# Substitutions in a minibinder against a Rhodobacterales glutathione peroxidase

A tryptophan on a target loop was the landmark of this site on glutathione peroxidase from Rhodobacterales. A helical minibinder of 64 residues lay against it and reached across the neighbouring loops. All structures and binding outcomes described here came from computation, and none was measured.

Target sequence: MTAAAAATGERNGQMPHVTLNSIDGGEIDLGDYAGKPILLVNTASLCAFTPQFAGLQDLWDAYRSDGLMVLAVPSDDFRQELENEEAVRDYCAMHFGIDMPMTAITPVLGEGAHPLYLWLAGEGVVPKWNFHKVLIDRDGRVITDWPSAVQPMSPMITEAVEGALGG

Starting binder: QEERIKINKKFNKFIDKKFDGSEDKMVEYEMENEDGAMENLWKEFVKESKSEKAKKLYKEIFEP

Here is the predicted structure of the unmutated complex.
Amino acid sequence: MTAAAAATGERNGQMPHVTLNSIDGGEIDLGDYAGKPILLVNTASLCAFTPQFAGLQDLWDAYRSDGLMVLAVPSDDFRQELENEEAVRDYCAMHFGIDMPMTAITPVLGEGAHPLYLWLAGEGVVPKWNFHKVLIDRDGRVITDWPSAVQPMSPMITEAVEGALGG
Amino acid sequence: QEERIKINKKFNKFIDKKFDGSEDKMVEYEMENEDGAMENLWKEFVKESKSEKAKKLYKEIFEP
């Protein structure tokens, strides 16, 4: 893509079919979510926004039967995560009782970021803090993103999710 | 580590106090301050706390 095309250009690359490690062991293969919108959220256990896990679970419960995937990606890139996956899992289970898909602790910033977040950066989306939200459509293309303070069940997010679902 | 946990708890309390626990005020702040919102909050927290350990953590996050 030339510099002129980039200046006028549309970001329309598709999400790569990569894998992430699951917090429970094993892998999460994004190819398994083909055809489903994904709400992608980088998280951290020591963050002031952790009460949002309840709202993310509410969103997951409300829309999972319609095809929405909610994927939480714990990361220590903002230095607010616990030491290891066991600690994160225990914290999340103890405090929130969530069952949405969750990855192992994953880098999301810079050259060392997981390929999913390298792709997002190429699409112009870089998490600004913990609990940054990214909505990806059924075709694997970024629809929009929201900063940390926007609540998962706010109309800004629920309306966009319903639109991505076709509803 | 214990030290990182303590600093982050103090930052979280600083945030809660600054916005009176208001989600709407925090959303407004992020929208008005865009990409710099959290860095500005950390700068203010470091200055208010007068903690060299908080300053060190700030640098690890924003000046790696």
């Amino acid at each position: 893509m030339t510099a002129a095309a980039a200046a006028t250009g549309e970001r329309n690359g598709q999400m790569p079919h990569v894998t992430l490690n699951s917090i429970d062991g094993g892998e999460i293969d994004l190819g398994d979510y083909a055809g489903k919108p994904i709400l992608l959220v980088n998280t951290a256990s020591l963050c002031a926004f952790t009460p949002q896990f309840a709202g993310l679970q509410d969103l997951w419960d409300a829309y999972r039967s319609d095809g929405l995937m909610v994927l939480a990606v714990p990361s220590d890139d903002f230095r607010q995560e616990l030491e290891n996956e066991e600690a994160v899992r225990d914290y999340c289970a103890m405090h929130f009782g969530i069952d949405m898909p969750m990855t192992a602790i994953t880098p999301v910033l810079g050259e060392g970021a997981h390929p999913l977040y390298l792709w997002l950066a190429g699409e112009g989306v870089v998490p600004k803090w913990n609990f940054h939200k990214v909505l990806i459509d059924r075709d694997g293309r970024v629809i929009t993103d929201w900063p940390s303070a926007v609540q998962p069940m706010s109309p800004m997010i629920t309306e966009a999710v319903e639109g991505a679902l076709g509803g | 580590q214990e030290e990182r946990i303590k600093i982050n708890k103090k930052f979280n309390k600083f945030i809660d106090k600054k916005f009176d626990g208001s989600e709407d005020k925090m959303v407004e702040y992020e929208m008005e301050n865009e990409d710099g919102a959290m860095e500005n909050l950390w700068k203010e927290f470091v200055k208010e706390s007068k903690s060299e350990k908080a300053k060190k953590l700030y640098k690890e996050i924003f000046e790696p």

At the start, binder M38, W42, I61 and F62 gathered around that tryptophan, target W129. Helices 1 and 4 met at target R79, while helix 2 ran along target P147 to Q151. Each trial was made on the current lead, initially the starting design.

## Trial 1: N12W, E23H, E30Q

N12W, E23H and E30Q together scored far below the starting design. Binder N12 had hydrogen-bonded to the backbone of target L46 and A48, E30 to that of S148 and A149, and E23 had rested against target Q151. The variant had no reliable predicted placement, so its contacts could not be compared.

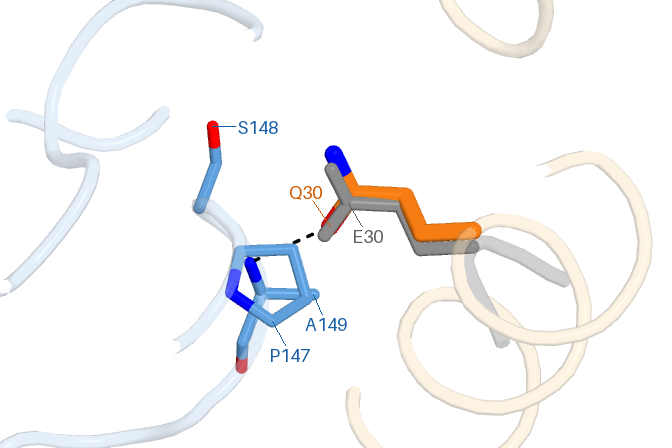
E30Q beside target P147, S148 and A149, with the old side chain gray, the new one orange and target residues blue. Each close-up shows one of several predicted models, with close polar atoms joined by dashes; some don't hold up in repeat predictions, and the text doesn't count them.

## Trial 2: M31Y

M31Y scored above the starting design and became the current lead. On helix 2, the methionine had touched only target P147, whereas the tyrosine also reached V150 and M156. The broad ring probably covered this nonpolar patch more fully.

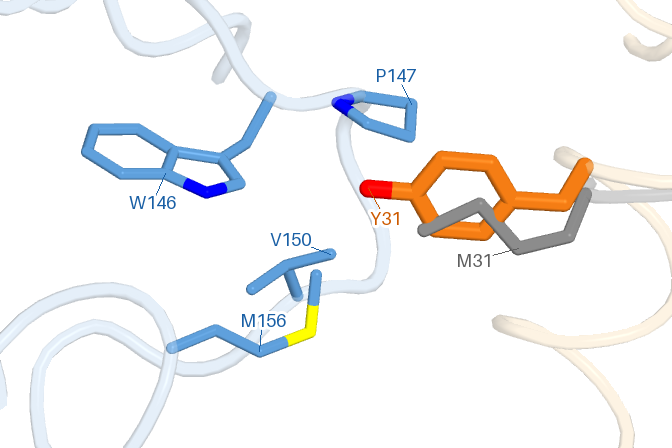
M31Y with target W146, P147, V150 and M156.

## Trial 3: N8Y, E60D, I61W

With N8Y, E60D and I61W, the design scored far below the current lead. Binder N8 had hydrogen-bonded to target Q80 and the R79 backbone, E60 had grazed R79, and I61 had nestled among target F78, R79 and W129. Large rings may have crowded these spots, but no trustworthy complex emerged to show it.

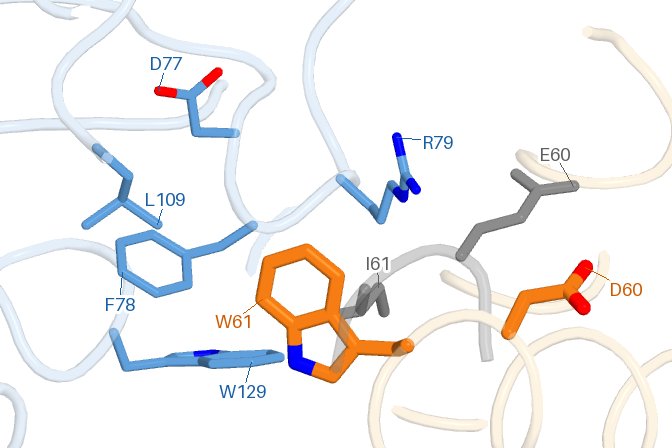
I61W and E60D near target F78, R79 and W129.

## Trial 4: R4W, E60F, I61M

R4W, E60F and I61M scored about level with the current lead and were not kept. In a shifted pose, binder W4 lay against target L46 and Q80, giving up the arginine's salt bridge to D76. Binder F60 met target R79 through packing and a backbone hydrogen bond, while M61 touched Q80 and W129. The new contacts may have offset those lost.

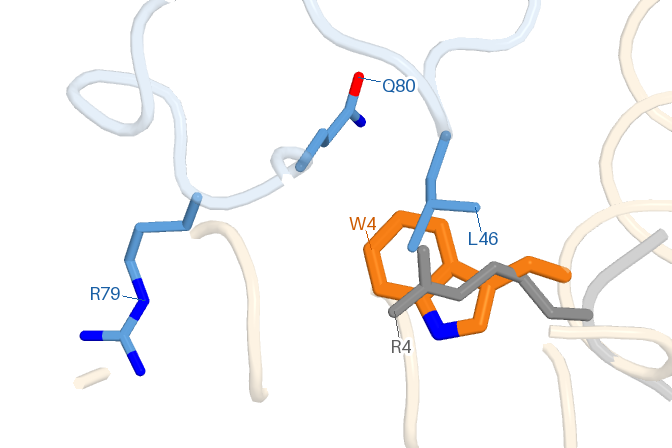
R4W near target L46, R79 and Q80, with the old binder laid onto the new pose.

## Trial 5: D16K, E23T, E63L

The combination D16K, E23T and E63L scored above the current lead and replaced it. Binder T23 leaned on target Q151 as the glutamate had, and positions 16 and 63 had no lasting target contact before or after. All three substitutions removed negative charge, which might suit this acidic target, but the contacts did not explain the gain.

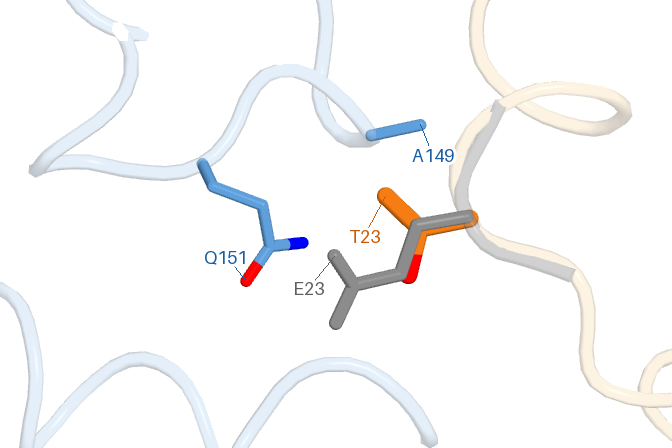
E23T beside target A149 and Q151.

## Trial 6: T23I, V27M, L57D

T23I, V27M and L57D scored below the current lead. Each position kept its target partners: Q151 for I23, A149 and V150 for M27, and R79 for D57. Elsewhere, binder I61 lost target W129 while F11 gained it, a rearrangement that may have been costly.

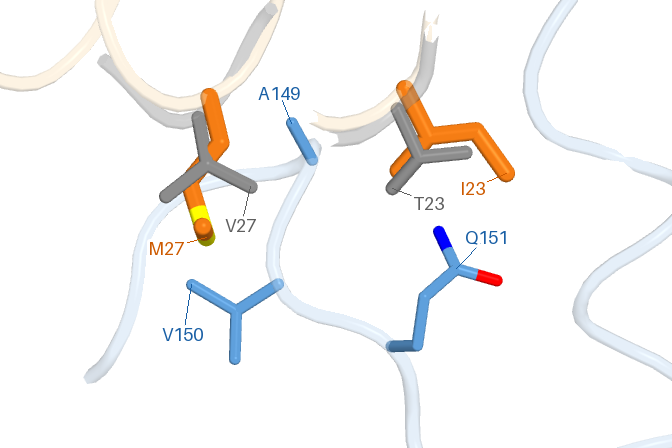
V27M and T23I along target A149, V150 and Q151.

## Trial 7: R4E, T23K, S49T

After R4E, T23K and S49T, the design scored on a par with the current lead, which stayed in place. Reversing the charge at binder position 4 exchanged a salt bridge with target D76 for one with R79, plausibly an even trade. Binder K23 still touched target Q151, and position 49 remained without a steady contact.

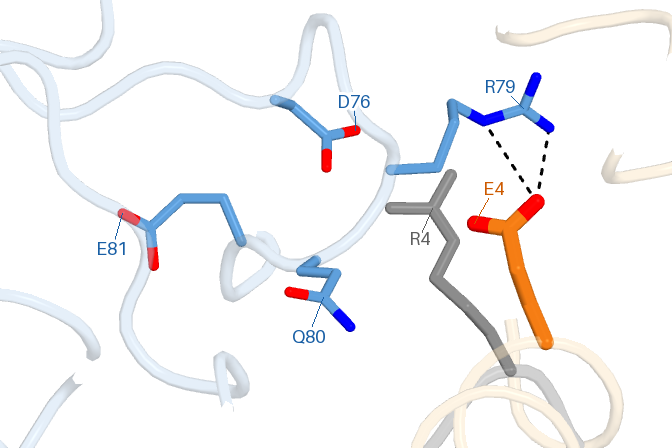
R4E among target D76, R79, Q80 and E81.

## Trial 8: I5V, D35Y, W42E

The variant carrying I5V, D35Y and W42E scored far below the current lead. Binder V5 stayed on target L46, but Y35 could not keep the aspartate's salt bridge to K128. Binder E42 still touched target W129 and paired with R79, which lost its bridge to binder E60. Disrupted charge pairs or the missing ring beside W129 could have contributed.

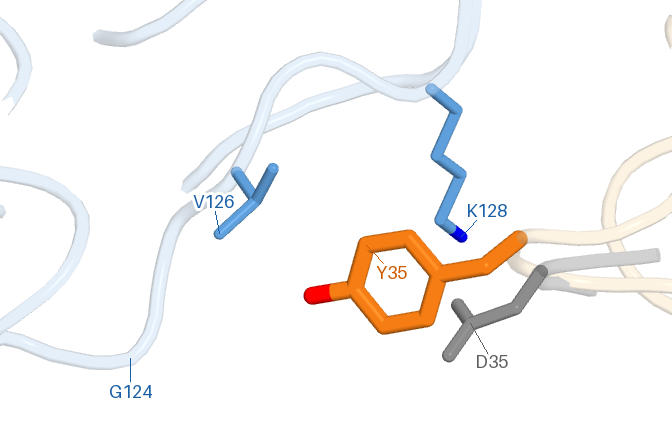
D35Y near target G124, V126 and K128.

## Trial 9: N8D, M38V, E60Q

N8D, M38V and E60Q scored far below the current lead. Binder D8 kept the hydrogen bond to target Q80 but not to the R79 backbone, probably because aspartate lacks the amide donor. Binder Q60 lost the salt bridge to target R79, while V38 remained against W129. A looser hold on R79 was one plausible cause.

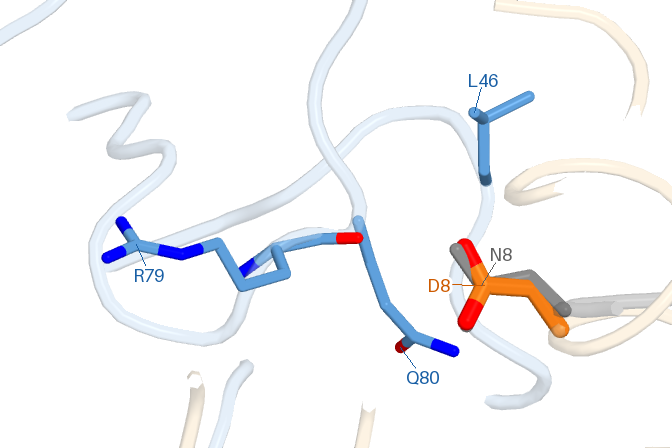
N8D with target L46, R79 and Q80.

## Trial 10: V27I, Y31F, I61H

Together, V27I, Y31F and I61H scored far below the current lead. On helix 2, I27 lost target V150 and F31 lost M156. Binder H61 gained a hydrogen bond to the target D77 backbone, but both it and F62 came away from W129. Packing thinned in both regions, so no single substitution could be blamed.

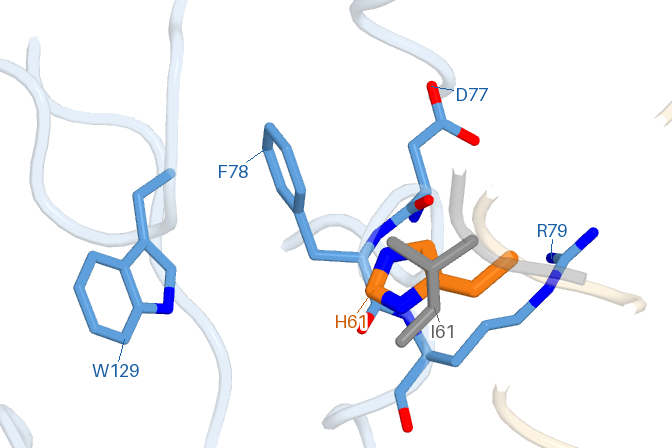
I61H among target D77, F78, R79 and W129.

## Trial 11: I61E

On its own, I61E scored far below the current lead. The isoleucine on helix 4 had contacted target F78, R79 and W129, while the glutamate retained only R79, without forming a salt bridge. A charged group seemed a poor replacement for hydrocarbon beside these aromatic rings.

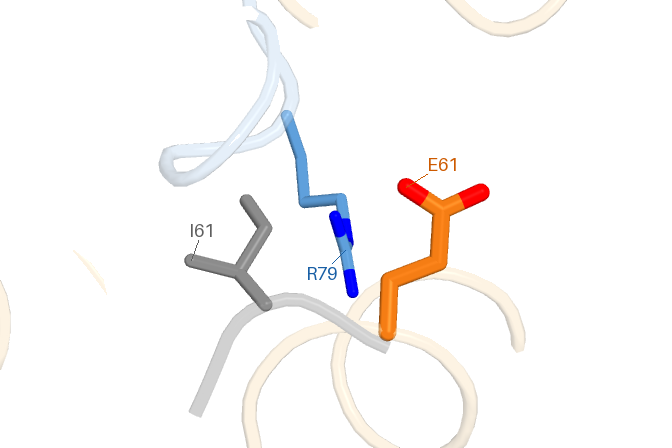
I61E beside target R79, with the old binder laid onto the new pose.

## Trial 12: N12W

N12W alone scored far below the current lead. The tryptophan still touched target A48, but the hydrogen bonds to the L46 and A48 backbone disappeared, as did binder E60's salt bridge to target R79. A small amide apparently suited this backbone better than a bulky ring. This substitution might have sufficed for the drop in trial 1.

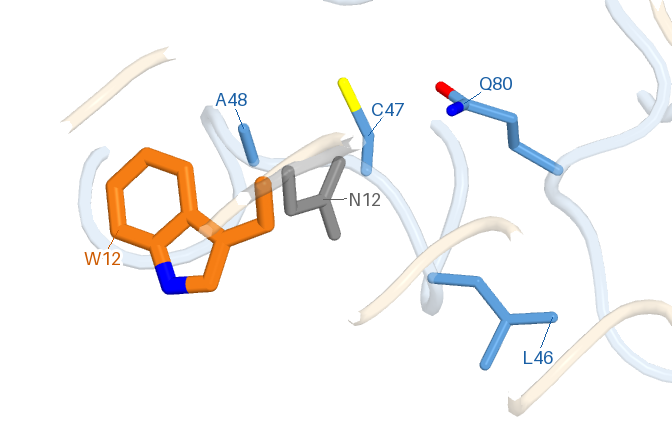
N12W near target L46, C47, A48 and Q80.

## Trial 13: M26F, D35L, F62R

With M26F, D35L and F62R, the binder scored below the current lead. Its F26 touched target A149 as well as F49, while L35 lost the salt bridge to target K128. Binder R62 left target W129 for a salt bridge with D77 and a hydrogen bond to the L109 backbone. These additions apparently did not repay the losses.

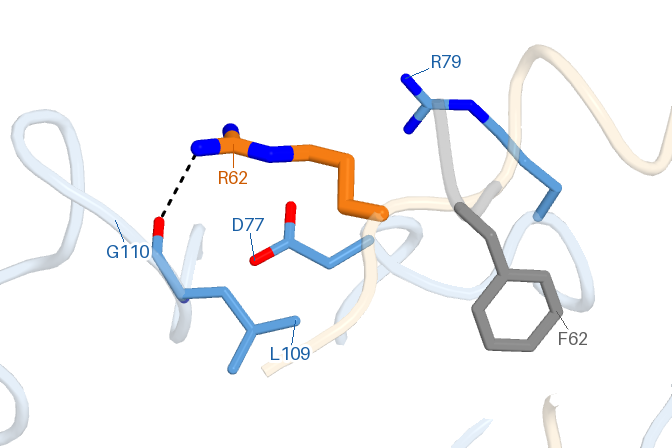
F62R near target D77, R79 and L109, with the old binder laid onto the new pose.

## Trial 14: M26I, K55L, K56E

M26I, K55L and K56E scored above the current lead and were carried forward. Binder I26 kept target F49 and added A149. Positions 55 and 56 on helix 4 had no steady target contact, although nearby E60 now packed against target R79. Either region could have supplied the gain.

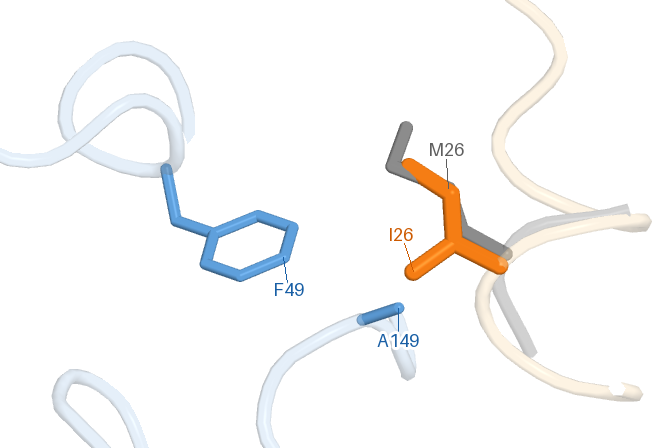
M26I with target F49 and A149.

## Trial 15: R4Q, E30Q, M38T

The set R4Q, E30Q and M38T scored below the current lead. Binder Q4 replaced the salt bridge to target D76 with a hydrogen bond, and Q30 preserved the glutamate's contacts. Binder T38 stayed on target W129 and bonded to the K128 backbone. However, binder W42, I61 and F62 all lost W129, which new contacts from binder F11 and I15 seemingly did not make up for.

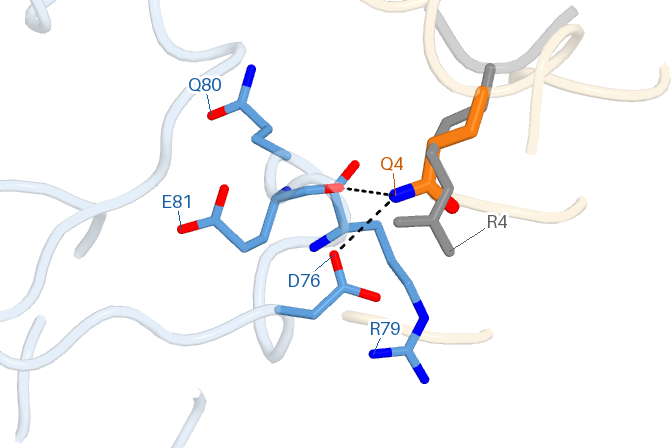
R4Q among target D76, R79, Q80 and E81.

## Trial 16: Q1V, R4P, L57F

Q1V, R4P and L57F scored far below the current lead. Binder Q1 had only brushed the target and V1 made no stable contact, while F57 stayed on target R79. Binder P4 lost both target D76 and R79. Proline lacks a backbone NH and may also have disturbed helix 1.

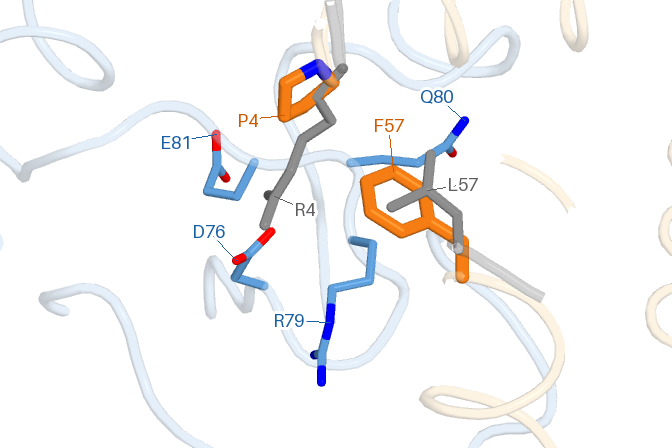
R4P and L57F near target D76, R79, Q80 and E81.

## The final design: D16K, E23T, M26I, M31Y, K55L, K56E, E63L

The lead from trial 14, which included the substitutions of trials 2 and 5, was the best overall. It scored far above the start, with a confidently predicted interface.

Final binder: QEERIKINKKFNKFIKKKFDGSTDKIVEYEYENEDGAMENLWKEFVKESKSEKALELYKEIFLP

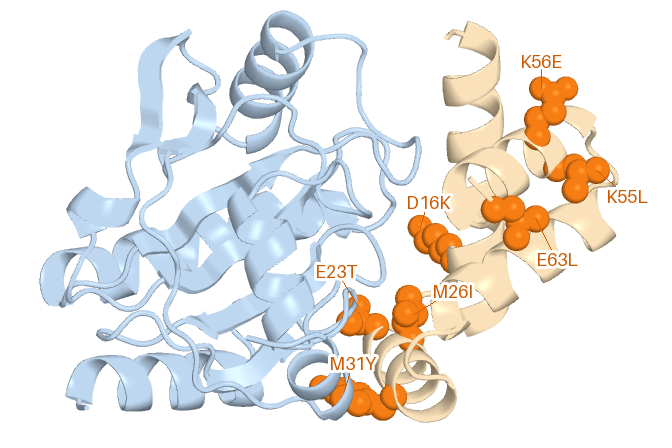
The final complex, with the target pale blue, the binder pale orange and side chains that differ from the start as orange spheres.

## What this target wants from a binder

The predictions favored nonpolar side chains around target W129, supplied by binder M38, W42, I61 and F62. Along helix 2 they favored I26 against target F49 and A149, V27 against A149 and V150, and Y31 over P147 and V150. Only the tyrosine's benefit was shown in isolation.

Among polar contacts, they favored small amides at binder positions 8 and 12 to bond with the target backbone, which E30 also engaged. The best design kept acidic D35 and E60 opposite target K128 and R79, though the evidence for these came from combined substitutions. Binder position 4 was more tolerant, with arginine, glutamate or tryptophan appearing in designs that scored about level.

The clearest things to avoid were glutamate at binder position 61 and tryptophan at 12. Designs that put proline in helix 1, or traded the established packing on target W129 for new polar contacts, were also generally disfavored in the predictions.